Engineer: How can an antibody grip a surface where hydrophobic side chains lie among charged ones? Our target is the UPF0250 protein MoryE10_24710 from Methylogaea oryzae.

Target: MSEAAQPLLTFPCDFPIKAMGRDGEGFEATVLELVRRHAPDLRENAVAIRPSRNGRYLSVTVTVRAVSQEQLDAIYRELSSSEAVLMAL

Starting Fv: VH: EVQLVQSGAEVKKPGSSVKVSCKASGGDFDLYIINWVRQAPGQGLEWMGGILPAFDEPNYAQKFQGRVTITADESTSTAYMELSSLRSEDTAVYFCARSMMPDSFSFDIWGQGTMVTVSS VL: QSVLTQPPSASGTPGLRVTISCSGSSSYLAFQDVNWYQHLPGTAPKLLIHSNDKRHSGVPDRFSGSKSGTSASLAISGLQSEDEADYYCAAFNYASSALVFGGGTKLTVL

Modelled complex:
Amino acid sequence: MSEAAQPLLTFPCDFPIKAMGRDGEGFEATVLELVRRHAPDLRENAVAIRPSRNGRYLSVTVTVRAVSQEQLDAIYRELSSSEAVLMAL
Amino acid sequence: EVQLVQSGAEVKKPGSSVKVSCKASGGDFDLYIINWVRQAPGQGLEWMGGILPAFDEPNYAQKFQGRVTITADESTSTAYMELSSLRSEDTAVYFCARSMMPDSFSFDIWGQGTMVTVSS
Amino acid sequence: QSVLTQPPSASGTPGLRVTISCSGSSSYLAFQDVNWYQHLPGTAPKLLIHSNDKRHSGVPDRFSGSKSGTSASLAISGLQSEDEADYYCAAFNYASSALVFGGGTKLTVL
Repeated sequence: MSEAAQPLLTFPCDFPIKAMGRDGEGFEATVLELVRRHAPDLRENAVAIRPSRNGRYLSVTVTVRAVSQEQLDAIYRELSSSEAVLMAL
Repeated sequence: EVQLVQSGAEVKKPGSSVKVSCKASGGDFDLYIINWVRQAPGQGLEWMGGILPAFDEPNYAQKFQGRVTITADESTSTAYMELSSLRSEDTAVYFCARSMMPDSFSFDIWGQGTMVTVSS
Repeated sequence: QSVLTQPPSASGTPGLRVTISCSGSSSYLAFQDVNWYQHLPGTAPKLLIHSNDKRHSGVPDRFSGSKSGTSASLAISGLQSEDEADYYCAAFNYASSALVFGGGTKLTVL
């Protein structure tokens, strides 16, 4: 019955990368720095920030124009290695 | 001590909807990620989706997109999963499970399960 | 496409060691954490291993996990009859924004 197969991404595409961390000094800047290592040409409106309801956490969404699976893998590797990033989607 | 308690078993007809509740006791519900996992008879575990109540943002498995709705009510510390347009293959035990940041994808506490039977 | 592949069955002898594999594509297993669950029919699943190799609280130290490249492994030493169960690996796949369970391994203790 169940099958875990998922559609492959078609590149290039606009891919929203969502990172969550504590609402504290520099979390947005940290996320941007990590993403820019592999996607340096972000558009002016690429970033959206949303606080949690209780204000303890931030969600930073960075929409990148992804050109390959390898690029996205590299970005998610950066995010997963950062202690400041509690969750990446 | 955190526990997840689910609503009771349901028998449904094809084409109808079911809504299963998952009430958390103990802990801080706003820190939880509540996930829904089902197991049909003779099958493995299948993730359906989850919700991060602090942001009120659900995330759904593609297979269930359009048929599943996951919500949370912080005032009652309860999450809900509603599955519509039921078919016989939706007969399964439905579990809720908790994770917490930063270990956001490990489910350390599970509800007892809710049997949903879809038959005509 | 992201699939976590486990052998459908495994067997082991009481007192000895058995391993259960879990493999997937490099796009997520190389850097995503793998979790392991034990599932006894009629009960809720139980978390055994999180973060690739960390035992969950209360899990006996004869259970261990490891990950190398695109492969993860659950090992059970000192195998006991109550270890007869279904075992699942799971990991998040960012490309589909979905958590994925492996197909499960039915362990028999002979």

Analyst: It must cover the greasy parts without stranding charges. All structures and outcomes here are computed predictions, not measurements. H: and L: mark the antibody's heavy and light chains, each numbered sequentially; unprefixed residues are the target's.

Engineer: What about H:glutamate 57 to aspartate, H:proline 102 to arginine, H:serine 104 to glutamate and L:tyrosine 94 to threonine?

Analyst: The calculation strongly disfavors this variant. In CDR-L3, L:Tyr94 packs against Phe15, Leu72 and Tyr76 and hydrogen-bonds to Gln69 and Asp73; threonine keeps only Tyr76. The shorter H:Asp57 loses the Arg50 salt bridge, and the pose shifts.

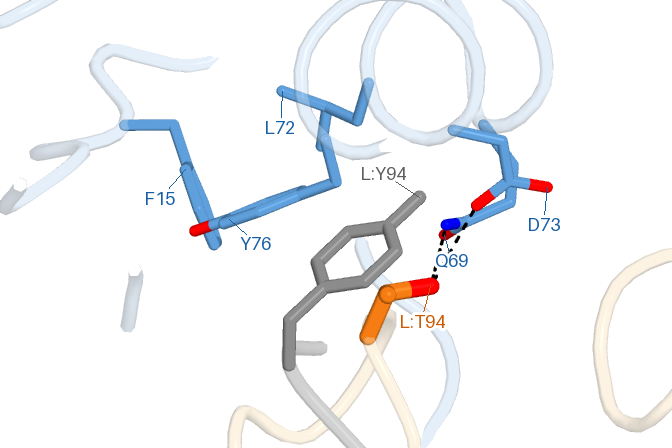
L:Tyrosine 94 to threonine near Phe15, Asp73 and Tyr76, with the old side chain gray, the new orange and target residues blue. Each close-up shows one of several predicted models, with close polar atoms joined by dashes; a bond that most other predictions lack is treated as absent in the text.

Engineer: And H:alanine 54 to isoleucine?

Analyst: It is favored and becomes the working design. This CDR-H2 residue keeps its backbone hydrogen bond with Arg53 and now packs against Ser52 and Tyr57, probably filling space alanine leaves empty.

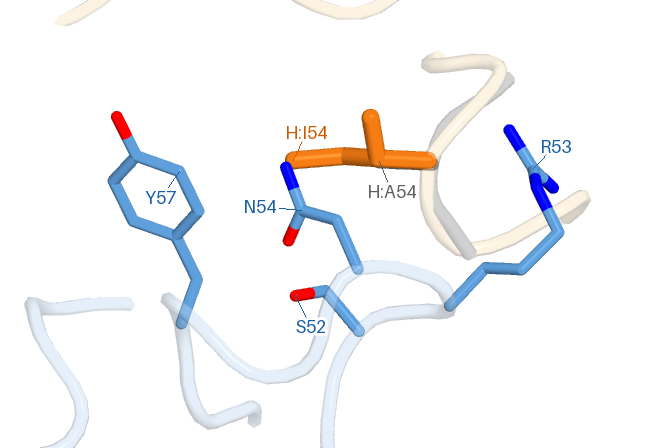
H:Alanine 54 to isoleucine beside Ser52, Arg53 and Tyr57.

Engineer: Take H:proline 102 to serine, H:serine 104 to proline, L:tyrosine 28 to phenylalanine and L:asparagine 93 to aspartate.

Analyst: That set is disfavored. In CDR-H3, H:Ser102 only grazes Leu86, which proline packs against, while H:Pro104 retains Met87. L:Phe28 lets go of Gln69. Reduced packing may be the cost.

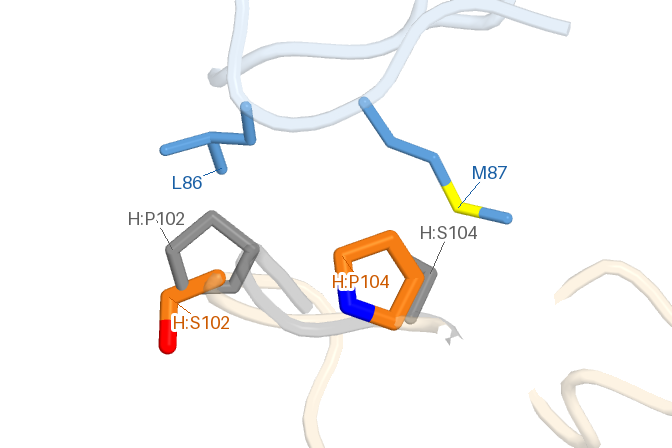
H:Serine 104 to proline and H:proline 102 to serine, with Leu86 and Met87.

Engineer: How about H:isoleucine 54 to glutamate with L:alanine 30 to glutamate?

Analyst: The calculation favors the pair, so both enter the working design. H:Glu54 trades Tyr57 packing for hydrogen bonds to Ser52 and Asn54 and a salt bridge with Arg56. In CDR-L1, L:Glu30 pairs with Arg77, where alanine has no lasting contact. Both acids complement target arginines, but their contributions cannot be separated.

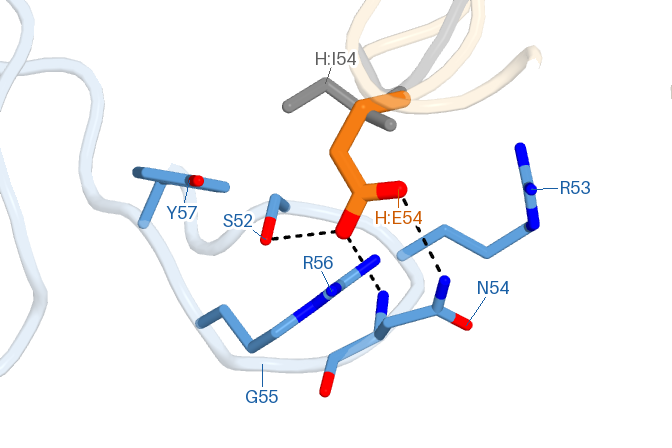
H:Isoleucine 54 to glutamate among Ser52, Asn54 and Arg56.

Engineer: Consider H:leucine 31 to tryptophan, H:glutamate 54 to threonine, H:phenylalanine 55 to tryptophan and L:phenylalanine 31 to aspartate.

Analyst: These are heavily disfavored. Both tryptophans add contacts, but H:Thr54 loses the Arg56 salt bridge. L:Asp31 gives up packing on the helix at Asp73 and Tyr76, and pairs with Arg77 while L:Glu30 stops doing so. The neighboring acids may compete.

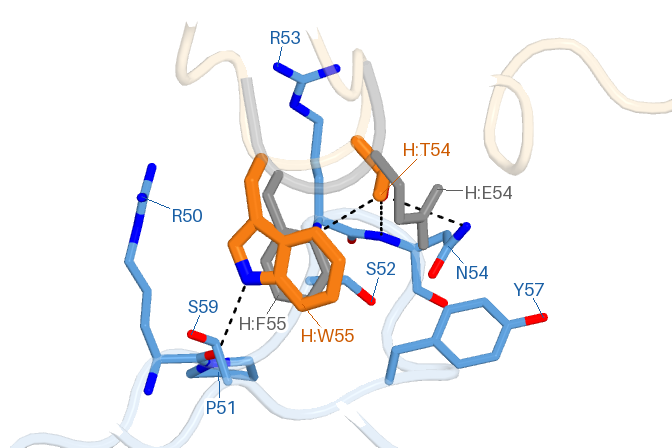
H:Phenylalanine 55 to tryptophan and H:glutamate 54 to threonine, along Arg50, Ser52 and Tyr57.

Engineer: What of H:glutamate 57 to leucine, H:asparagine 59 to serine, L:phenylalanine 92 to leucine and L:tyrosine 94 to phenylalanine?

Analyst: They are disfavored by a wide margin. H:Leu57 cannot form salt bridges with Lys18 and Arg50, and L:Leu92 loses Leu89. Lacking a hydroxyl, L:Phe94 no longer hydrogen-bonds to Gln69 or Asp73. Any of these losses could matter.

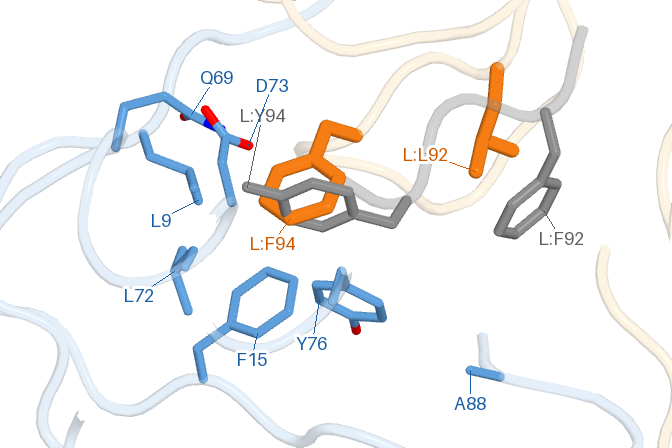
L:Tyrosine 94 to phenylalanine and L:phenylalanine 92 to leucine, near Gln69, Asp73 and Tyr76.

Engineer: Suppose we take H:leucine 31 to glutamine and L:tyrosine 28 to leucine.

Analyst: The calculation disfavors that. In CDR-H1, H:Leu31 rests against Tyr57, whereas polar glutamine only brushes it, suggesting the ring prefers a hydrophobic neighbor. L:Leu28 also drops a faint contact with Asp73.

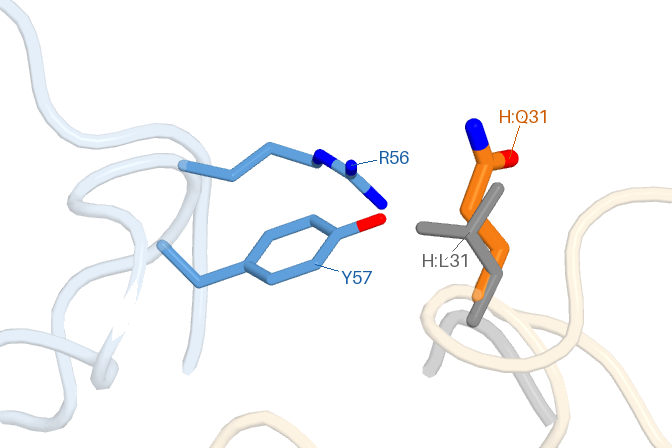
H:Leucine 31 to glutamine beside Arg56 and Tyr57.

Engineer: And H:aspartate 28 to methionine, H:phenylalanine 105 to leucine, L:glutamate 30 to arginine and L:serine 97 to tyrosine?

Analyst: This variant is disfavored. H:Met28 and L:Arg30 forfeit salt bridges with Arg56 and Arg77, respectively, and H:Leu105 keeps Leu89 but loses Met87. L:Tyr97 gains Phe15 and the Pro16 backbone, apparently without compensating, and the pose moves.

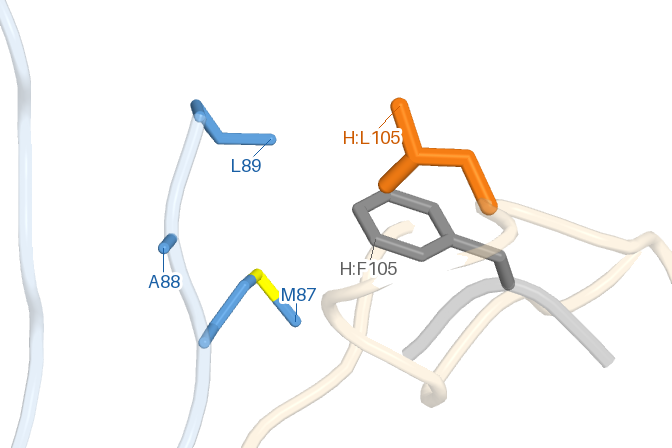
H:Phenylalanine 105 to leucine near Met87 and Leu89.

Engineer: How does L:tyrosine 28 to phenylalanine fare with L:phenylalanine 31 to arginine?

Analyst: The pair is sharply disfavored. L:Phe28 has no lasting contact. L:Arg31 forms a salt bridge with Asp73 but abandons Tyr76 and Arg77, and L:Glu30 loses its own bridge. As with aspartate here, a new charge seems a poor exchange for hydrophobic cover.

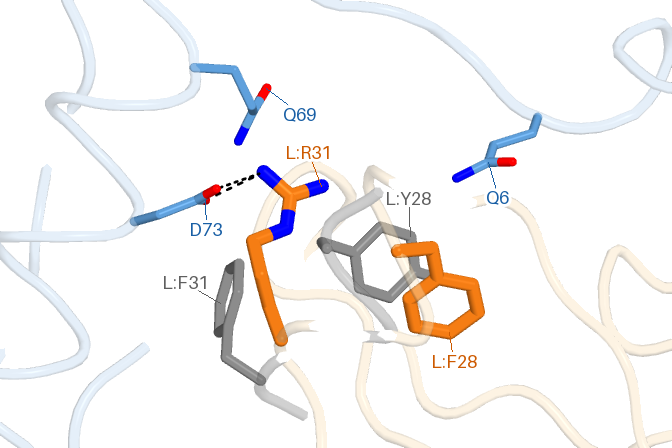
L:Phenylalanine 31 to arginine and L:tyrosine 28 to phenylalanine near Gln69 and Asp73, with the old binder overlaid on the new pose.

Engineer: What about H:glutamate 54 to isoleucine, H:proline 102 to alanine, L:phenylalanine 92 to tyrosine and L:serine 97 to lysine?

Analyst: The calculation is indifferent, so the working design stands. H:Ile54 swaps polar contacts for Tyr57 packing, and L:Tyr92 keeps Leu89. Where serine skims Leu89, L:Lys97 packs against Phe15 and Leu89 and hydrogen-bonds to the Pro16 and Leu89 backbone. H:Ala102 nearly loses Leu86, so gains and losses may cancel.

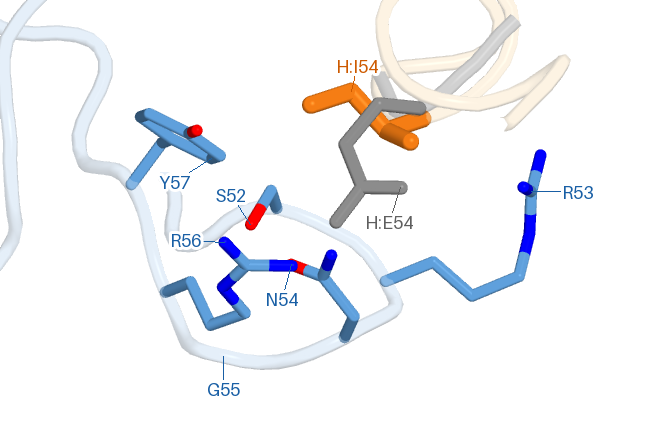
H:Glutamate 54 to isoleucine near Ser52, Arg56 and Tyr57.

Engineer: And H:methionine 101 to leucine alone?

Analyst: It is neither favored nor disfavored, and is not kept. Leucine loses Tyr57 but still covers Leu86 and Met87, which suggests either hydrophobic side chain serves in this part of CDR-H3.

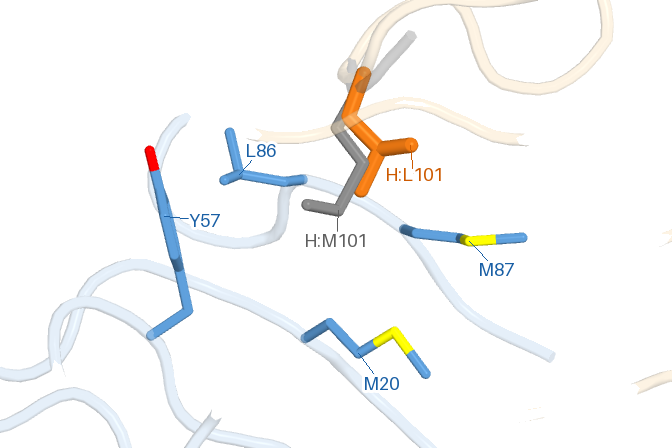
H:Methionine 101 to leucine with Tyr57, Leu86 and Met87.

Engineer: What does L:serine 96 to isoleucine do?

Analyst: The calculation shows no real preference, so serine stays. A glancing contact with Gln6 gives way to packing against Pro7, near the target's N-terminus, which seems to offer little.

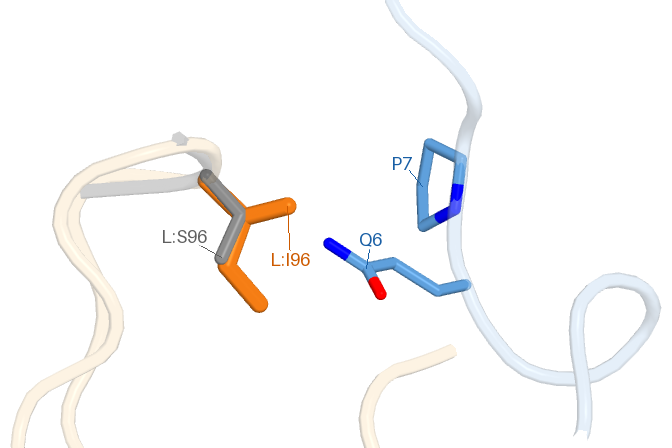
L:Serine 96 to isoleucine beside Gln6 and Pro7.

Engineer: Consider L:serine 27 to asparagine with L:tyrosine 94 to leucine.

Analyst: That is strongly disfavored. L:Asn27 preserves serine's hydrogen bond to Asp73, but L:Leu94 retains only Tyr76. Losing tyrosine's reach and hydroxyl is the likelier cause.

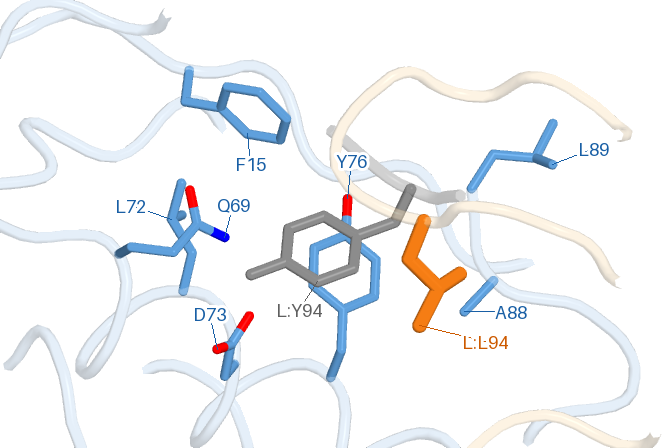
L:Tyrosine 94 to leucine near Phe15, Asp73 and Tyr76.

Engineer: How about H:glutamate 54 to aspartate and L:tyrosine 94 to valine?

Analyst: The calculation disfavors them heavily. The shorter H:Asp54 keeps its hydrogen bonds but loses the Arg56 salt bridge, and L:Val94 holds only Tyr76. Every variant replacing this tyrosine fares much worse, though none changes it alone.

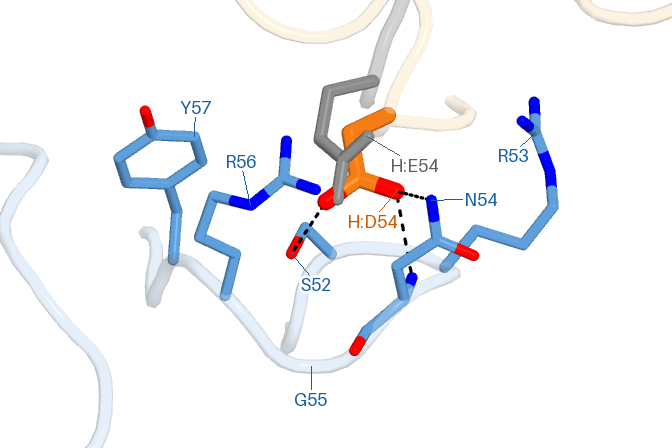
H:Glutamate 54 to aspartate near Ser52, Asn54 and Arg56.

Engineer: And H:glutamate 54 to isoleucine, L:phenylalanine 31 to isoleucine, L:alanine 95 to leucine and L:serine 97 to lysine?

Analyst: This combination is favored and becomes the working design. L:Leu95 packs against Leu9, Gln69 and Leu72, where alanine only skims Leu9 and Phe15. L:Lys97 repeats its earlier contacts and adds a hydrogen bond to Tyr76. L:Ile31 still covers Asp73 and Arg77, and H:Ile54 regains Tyr57. Fuller packing by CDR-L3 plausibly helps, but no mutation is isolated.

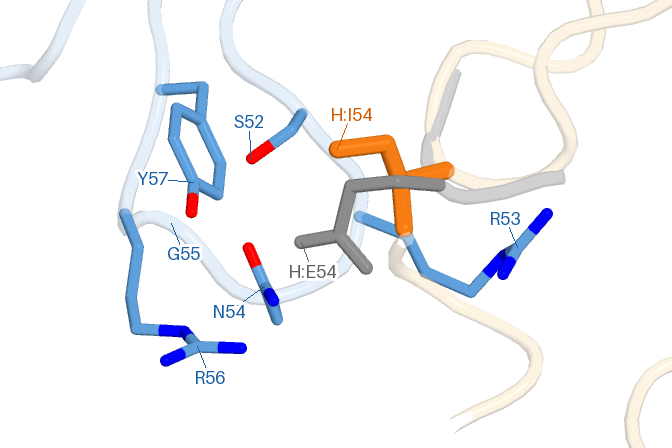
H:Glutamate 54 to isoleucine with Ser52, Arg53 and Tyr57.

Engineer: Which design is best overall?

Analyst: That one, which the calculation strongly favors over the start. It carries H:Ile54, L:Glu30, L:Ile31, L:Leu95 and L:Lys97, although L:Glu30 is no longer among the main contacts.

Final Fv: VH: EVQLVQSGAEVKKPGSSVKVSCKASGGDFDLYIINWVRQAPGQGLEWMGGILPIFDEPNYAQKFQGRVTITADESTSTAYMELSSLRSEDTAVYFCARSMMPDSFSFDIWGQGTMVTVSS VL: QSVLTQPPSASGTPGLRVTISCSGSSSYLEIQDVNWYQHLPGTAPKLLIHSNDKRHSGVPDRFSGSKSGTSASLAISGLQSEDEADYYCAAFNYLSKALVFGGGTKLTVL

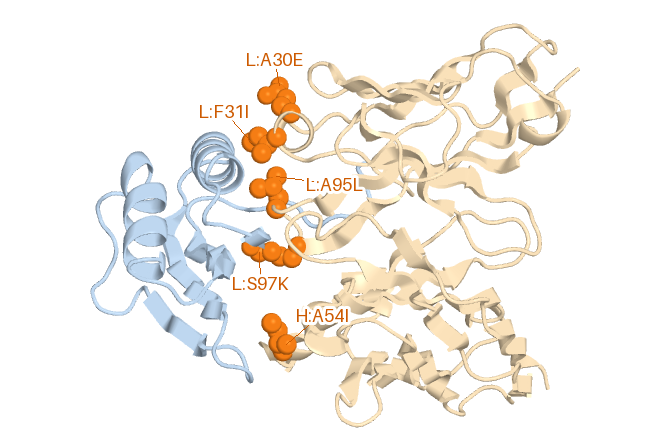
The final complex, target pale blue and binder pale orange, with changed side chains as orange spheres.

Engineer: So what does this target want?

Analyst: The predictions favor hydrophobic cover over its strands: H:Phe55 across Met20 and Pro51, H:Leu31 on Tyr57, and H:Met101 (or leucine), H:Pro102, H:Phe105 and L:Phe92 over Leu86, Met87 and Leu89. H:54 takes isoleucine for packing or glutamate for polar bonds, while acidic H:Glu57 meets Lys18 and Arg50.

Along the helix, they favor L:Tyr94, with ring and hydroxyl against Tyr76 and Asp73, and a hydrophobic residue at L:31. The best design adds L:Leu95 against Leu9 and Leu72, and L:Lys97 reaching the target's backbone. With the caveat that most mutations come in groups, the predictions argue against replacing L:Tyr94, putting a charge at L:31, or shortening or neutralizing H:Glu57.